# Designing an antibody Fv against a Pseudomonas ATPase

This site on a Pseudomonas ATPase mixes acidic side chains, hydrophobic patches and a long loop with exposed backbone. A binder has to cover the nonpolar surface without leaving nearby charges and peptide groups stripped of water and unpaired. Nothing here was measured: every structure and effect is a computed prediction.

Target sequence, possibly a single domain: MRNFTVQYLFNGELRSHLFELKQEQLPVHEAALHLLELHFGDAENGLIMPPADASPEEIVQQAEVVGLTQIKVLD

Starting Fv: VH: EVQLVESGAEVKKPGASVKVSCKASGYTFTKFVMHWVRQAPGQRLEWMGWIIPSEGVTKYSQKFQDRVTITRDTSASTAYMELSSLRSEDTAIYYCARPGPYDRSIRSSHRLAALQYWGQGTLVTVSS VL: QSALTQPASVSGSPGQSITISCTGTSSNIGGKGAVSWFQQHPGKAPKLMLYDFSKRPSGVSSRFSGSKSGNTASLTISGLQAEDEADYYCSSVDKNLNVVFGGGTKLTVL

The predicted pose of the binder on its target:
Amino acid sequence: MRNFTVQYLFNGELRSHLFELKQEQLPVHEAALHLLELHFGDAENGLIMPPADASPEEIVQQAEVVGLTQIKVLD
Amino acid sequence: EVQLVESGAEVKKPGASVKVSCKASGYTFTKFVMHWVRQAPGQRLEWMGWIIPSEGVTKYSQKFQDRVTITRDTSASTAYMELSSLRSEDTAIYYCARPGPYDRSIRSSHRLAALQYWGQGTLVTVSS
Amino acid sequence: QSALTQPASVSGSPGQSITISCTGTSSNIGGKGAVSWFQQHPGKAPKLMLYDFSKRPSGVSSRFSGSKSGNTASLTISGLQAEDEADYYCSSVDKNLNVVFGGGTKLTVL
């Protein structure tokens, strides 16, 4: 388990979240997916989640459409 | 039962604004995206935008983005669409619509436009 | 403003099958945007007939079926009946989560 601090804007407001994950590195598009799950991952609202075969660019793009921008993984 | 009940018909002059409401019942309002779609007489359906009620996040059609504002009141389970700077071409029926929760195991934005539930429509007439 | 391309009208006789096409681009149907189909009778709100190209909501007749090939989705109505006379719209979602509709198809049952 590794701790990753993700900094981002949500609707222009600075936010930070700590993810504890079983991996050595956290690419920005995976951080975006975790943030989408965090904010919108309720099963009923799952219709705004990216498709399972979405590319890294598509994942980040969809996060930006719903207000998750300037995603940065610290450390 | 899921119901979407819209506000009554409106008659407006060019240059005015209109605000249509959509009261939701029979489900948890904050758990589903709400869309606004309009249809001028004899014309095609036009998507105007959507709102994620839990967060207030919106997406607007490029055609309407300068004139439309979509909001919600979560305590009243109500979505709103406001269209400003009205002109005669804005005469249309305005619908609110919600996607269906067809399968919890399939979570994908590609179904965002599978609009199962529709309001009864609100006629807005813009005339001088 | 983008729209999906549908034929303006189609017609058929009772008992026949008809097909309505809906053609988009690589950013919607050709990409990851699914297609939904709506039936609209005069004076009524649209009714969802198919979603995800071919899936029927509860209560929709199996006479309504759908398919996709490349950038084109198709709605097929078999065993055509008088009540099928209506306007039909397709919709999809593009890569930016915009919803796009087709221009509509008037189905006449002769």

Numbering is sequential along each chain, and antibody residues are marked heavy or light. Each round is compared with the parent, the best design up to that point.

## Round 1: heavy F32Y, I52P and S109E

Heavy F32Y, I52P and S109E together bring a large predicted loss. In the parent, heavy F32 lies against target E44, heavy I52 covers target F40 and I48, and heavy S109 hydrogen-bonds to target Q62 and the backbone of L47 and M49. The variant cannot be placed reliably, so its contacts are unknown. Proline may distort CDR-H2, and glutamate may suit this acidic site poorly.

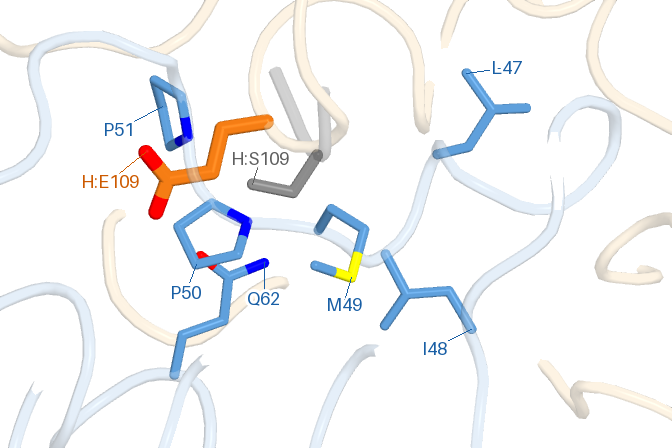
Heavy S109E near target L47, I48, M49 and Q62, with the old side chain gray, the new one orange and target residues blue. Only one of the repeated predictions is pictured each time, with dashes for its possible hydrogen bonds; the text goes by what most predictions agree on, which may be fewer bonds.

## Round 2: heavy S108G and L112F, light L97Y

With heavy S108G, heavy L112F and light L97Y, predicted affinity decreases. The backbone hydrogen bond of heavy 108 moves from target G46 to M49, and heavy F112 meets target I48, which leucine only grazed. Light Y97 keeps target Q62 and V65 and adds a hydrogen bond to Q62. These contacts do not explain the loss, though glycine may loosen CDR-H3.

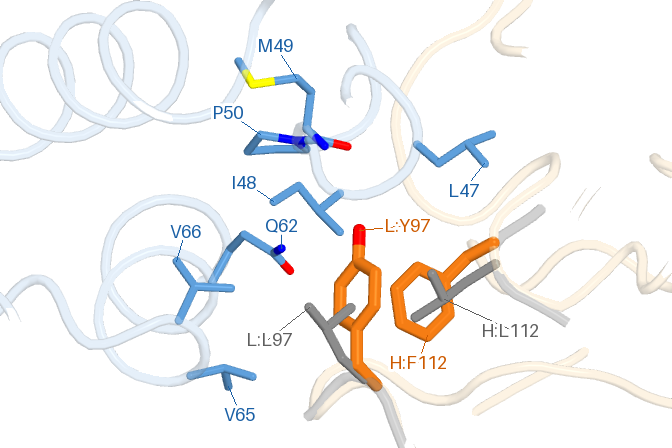
Light L97Y and heavy L112F near target L47, I48, Q62 and V65.

## Round 3: heavy R104L

Heavy R104L leaves predicted affinity about unchanged, and the parent stays. A salt bridge to target E44 gives way to contact with target N45. Heavy K31 also loses its bridge to target D42, while heavy R107 gains target M49. The new packing may offset the lost charge pairs, or those pairs may contribute little.

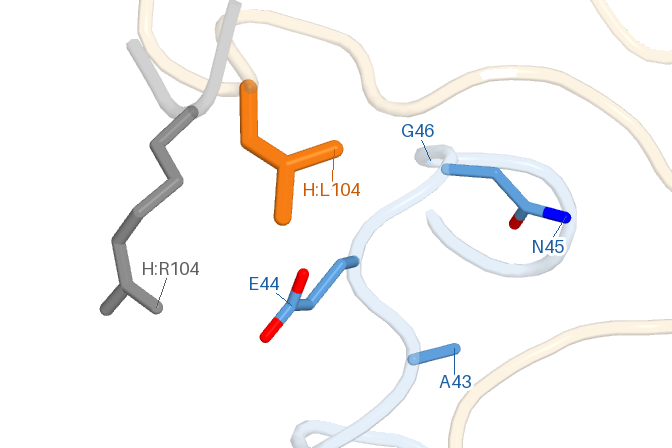
Heavy R104L near target E44 and N45, with the old binder laid onto the new pose.

## Round 4: heavy R107P

Heavy R107P is expected to reduce affinity. The arginine pairs with target E37 and rests against G46, whereas the proline variant has no dependable placement. Proline removes the charge and constrains the CDR-H3 backbone, and either could matter.

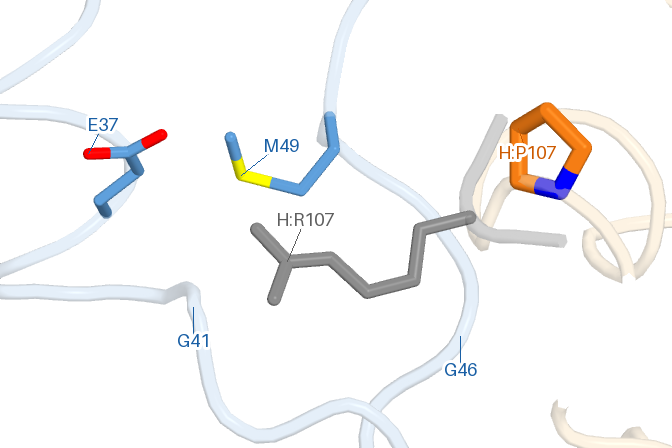
Heavy R107P near target E37, G41, G46 and M49.

## Round 5: heavy F32L, S108F and S109A

The combination of heavy F32L, S108F and S109A underperforms in silico by a wide margin. Its binding geometry is uncertain. In the parent, heavy F32 touches target E44, and the two serines bond to the backbone of target G46, L47 and M49. A phenyl ring might crowd that close pairing, and alanine lacks a hydroxyl to offer target Q62.

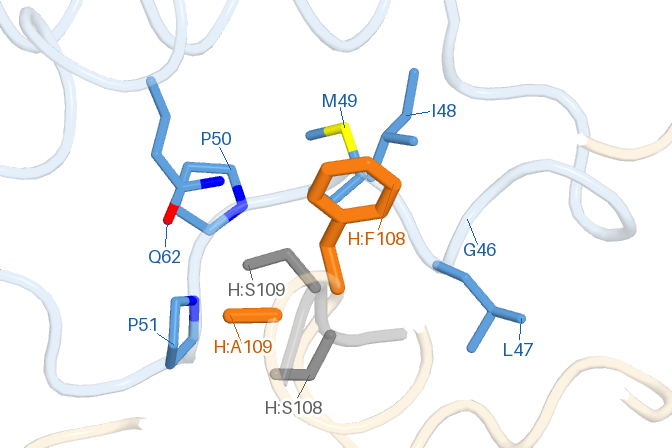
Heavy S108F and S109A near target G46, L47, M49 and Q62, with the variant laid onto the parent's pose.

## Round 6: heavy F32R and E55L, light K95Y

Heavy F32R, heavy E55L and light K95Y give a predicted loss. Heavy R32 adds a salt bridge to target E44, heavy L55 retains target F10 and F40, and light Y95 lies more fully against target Q61. However, heavy K31 loses target D42 and heavy V57 loses target F10. The local gains may come at their neighbours' expense.

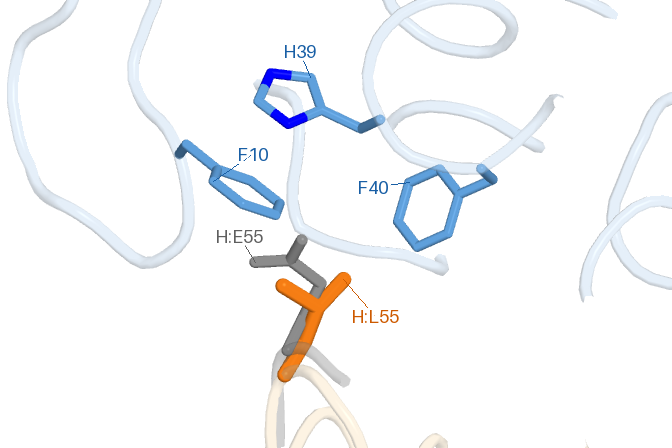
Heavy E55L near target F10, H39 and F40.

## Round 7: heavy S108L, light N96W

Predicted affinity decreases with heavy S108L and light N96W. The parent's residues hydrogen-bond to the target G46 backbone and to target Q61, respectively, but the variant yields no trustworthy complex. Added bulk at either position could be responsible.

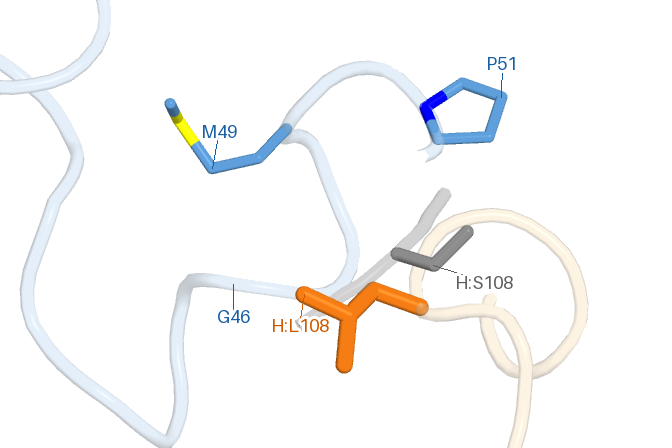
Heavy S108L near target G46, M49 and P51.

## Round 8: light N96L

Light N96L alone is expected to enhance affinity, and this design becomes the parent. In CDR-L3, a hydrogen bond to target Q61 is replaced by packing against the same helical residue. An exposed hydrogen bond competes with water, so covering the glutamine's methylene groups with leucine may be worth more.

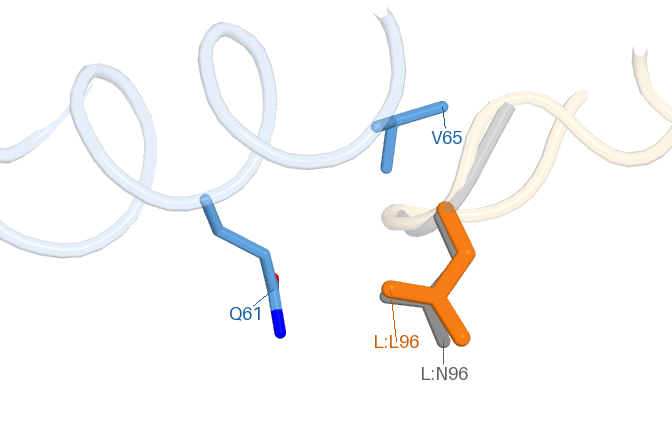
Light N96L near target Q61 and V65.

## Round 9: heavy R107D

Heavy R107D underperforms in silico. In the current parent's model, the arginine lies along target P51 and A52, which the shorter aspartate hardly reaches. Heavy Y102 also loses target E44, and heavy S109 loses its backbone bond to target M49. Together with the proline result, this suggests that length or positive charge helps at heavy 107.

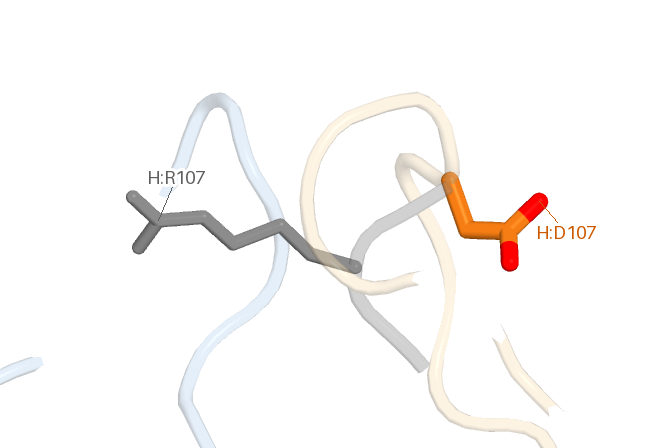
Heavy R107D, with the old binder laid onto the new pose and no target residue close enough to draw.

## Round 10: heavy K31N, V33Q and I52W

Heavy K31N, V33Q and I52W are together expected to reduce affinity. Heavy 31 trades its salt bridge with target D42 for a backbone bond to E44, and heavy Q33 reaches target L47. Heavy W52 keeps target F40 and I48 and spreads onto A43 and N45. Contacts also shift in CDR-H3 and CDR-L1, so the broader coverage may disturb the overall fit.

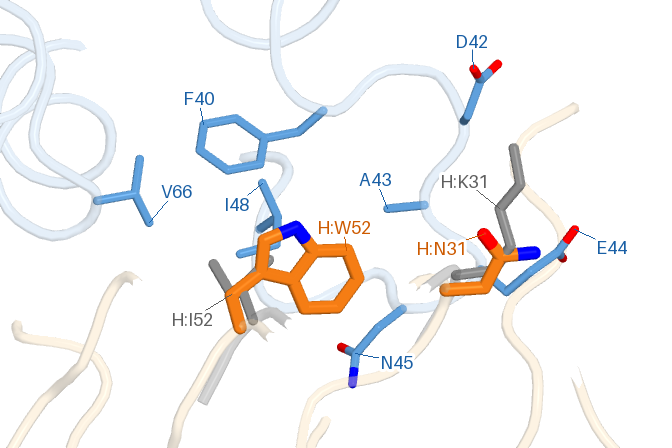
Heavy I52W and K31N near target F40, D42, E44 and I48.

## Round 11: heavy Y102I and S109M, light K32I

A predicted loss follows heavy Y102I, heavy S109M and light K32I. Heavy I102 keeps target E44 but loses A43. Heavy M109 preserves the backbone pairing and meets target P51, while losing I48 and the hydrogen bond to Q62. Light I32 retains target P51 without the contact to D53 or the salt bridge to E58. Removing polar groups plausibly leaves their target partners unsatisfied.

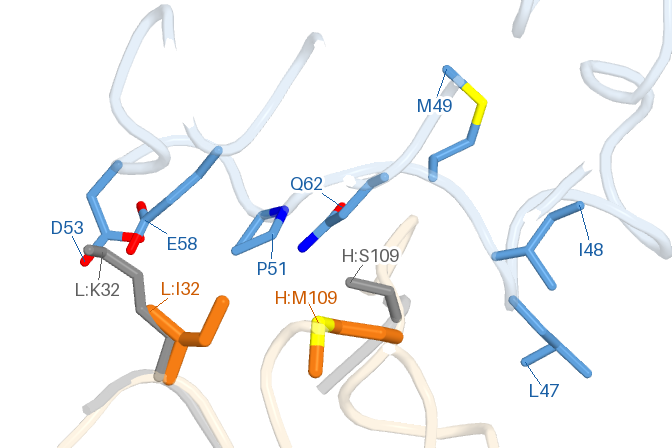
Heavy S109M and light K32I near target M49, P51, E58 and Q62.

## Round 12: heavy Y102R and L112H

With heavy Y102R and L112H, predicted affinity increases, and both carry forward. Tyrosine simply rested against target A43 and E44, whereas heavy R102 hydrogen-bonds to the backbone of target G41, A43 and E44 and contacts N45. Heavy H112, like the leucine, makes only glancing contact. Arginine's donors suit exposed carbonyls in an acidic loop, making it the likelier contributor, although the two substitutions are not tested separately.

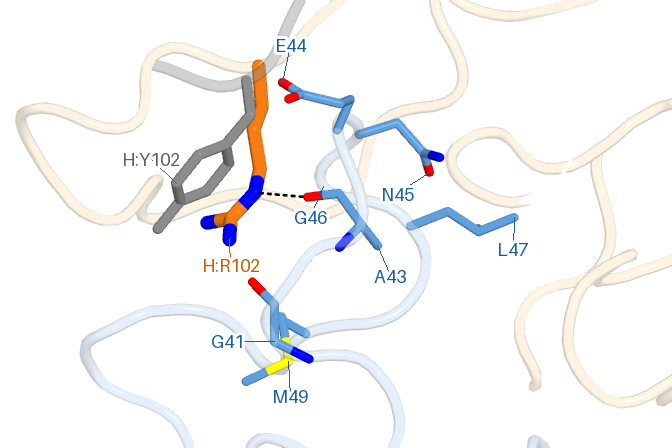
Heavy Y102R near target G41, A43, E44 and N45.

## Round 13: heavy F32Y and G100L, light K95N

Heavy F32Y, heavy G100L and light K95N yield a predicted gain, and all three enter the parent. Their own contacts scarcely change: heavy 32 stays against target E44, heavy 100 skims E44 and N45, and light 95 skims Q61.

Elsewhere, heavy R104 gains a salt bridge to target E44, heavy R111 a hydrogen bond to Q62, and heavy H112 a backbone bond to G46. The benefit may therefore be indirect, through the shape of CDR-H3. Heavy F32Y also appears in round 1, so a group's outcome says little about any one member.

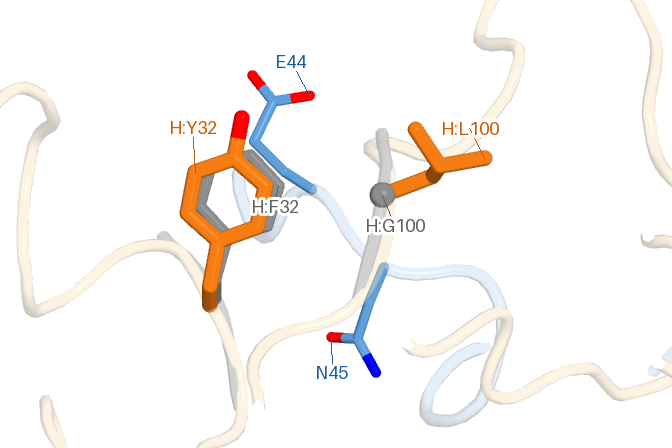
Heavy F32Y and G100L near target E44 and N45.

## Round 14: heavy R111Y and H112L, light N95K

Predicted affinity decreases sharply with heavy R111Y, heavy H112L and light N95K, the latter two restoring starting residues. Heavy Y111 gives up target P51 and Q62. Heavy L112 touches target L47 but lacks the backbone bonds to G46 and L47, while light 95 remains peripheral. Heavy R104 also releases the backbone of target G41 and D42, suggesting a wider rearrangement of CDR-H3.

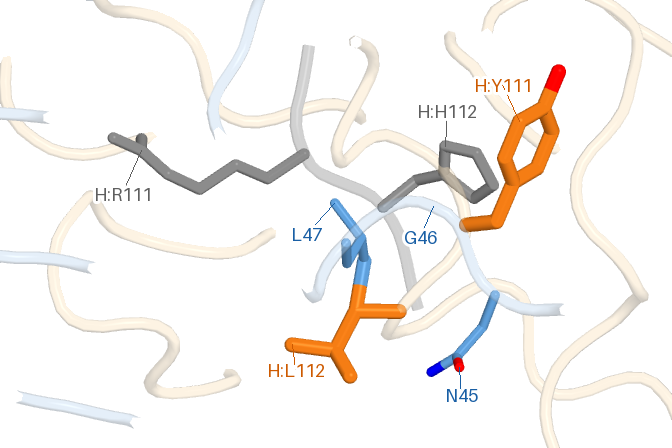
Heavy R111Y and H112L near target N45, G46 and L47, with the old binder laid onto the new pose.

## Round 15: heavy H110L and R111T, light K32Y

Heavy H110L, heavy R111T and light K32Y produce a large predicted loss. Heavy 110 goes from marginal contact to none that persists, and heavy T111 loses target P51 and Q62. Light Y32 keeps target P51 but forfeits the salt bridge to E58 and the bond to the D53 backbone. Both rounds that replace heavy R111 fare very poorly, hinting at its importance without isolating it.

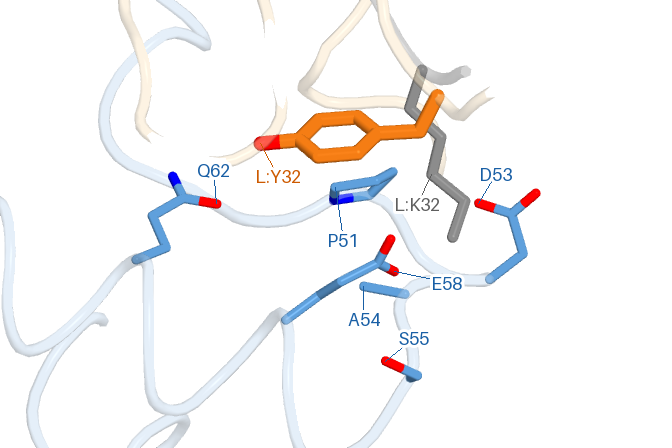
Light K32Y near target P51, D53 and E58.

## What the predictions favor

The best design is that of round 13, with heavy F32Y, G100L, Y102R and L112H and light K95N and N96L. It far outperforms the starting Fv in silico, and its interface is modelled with confidence.

Final Fv: VH: EVQLVESGAEVKKPGASVKVSCKASGYTFTKYVMHWVRQAPGQRLEWMGWIIPSEGVTKYSQKFQDRVTITRDTSASTAYMELSSLRSEDTAIYYCARPLPRDRSIRSSHRHAALQYWGQGTLVTVSS VL: QSALTQPASVSGSPGQSITISCTGTSSNIGGKGAVSWFQQHPGKAPKLMLYDFSKRPSGVSSRFSGSKSGNTASLTISGLQAEDEADYYCSSVDNLLNVVFGGGTKLTVL

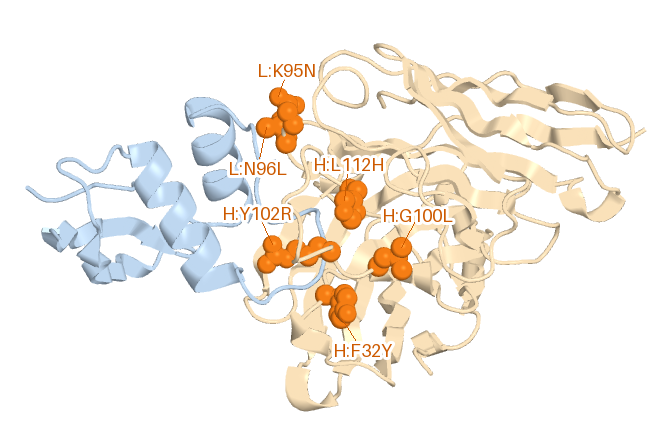
The whole final complex, with the target pale blue, the binder pale orange and side chains that differ from the start as orange spheres.

The predictions favor long, basic hydrogen-bond donors along the target's loop. Heavy R102 and R104 engage the backbone from target G41 to E44, although leucine at heavy 104 is tolerated in the starting design. Heavy R111 reaches target P51 and Q62, and light K32 pairs with target E58. Heavy S108 and H112 supply backbone pairing at target A52, G46 and L47.

Nonpolar contacts complete the modelled interface: heavy I52 covers target F40, I48 and V66, while heavy W50 and light L97 cover target L47 and V65. Leucine at light 96, against target Q61, is the only substitution with a predicted gain on its own.

The predictions argue against proline or aspartate at heavy 107. Less directly, because these changes come in groups, they disfavor replacing heavy S108, heavy S109, heavy R111 or light K32. Extra contacts from a larger side chain do not by themselves signal higher predicted affinity.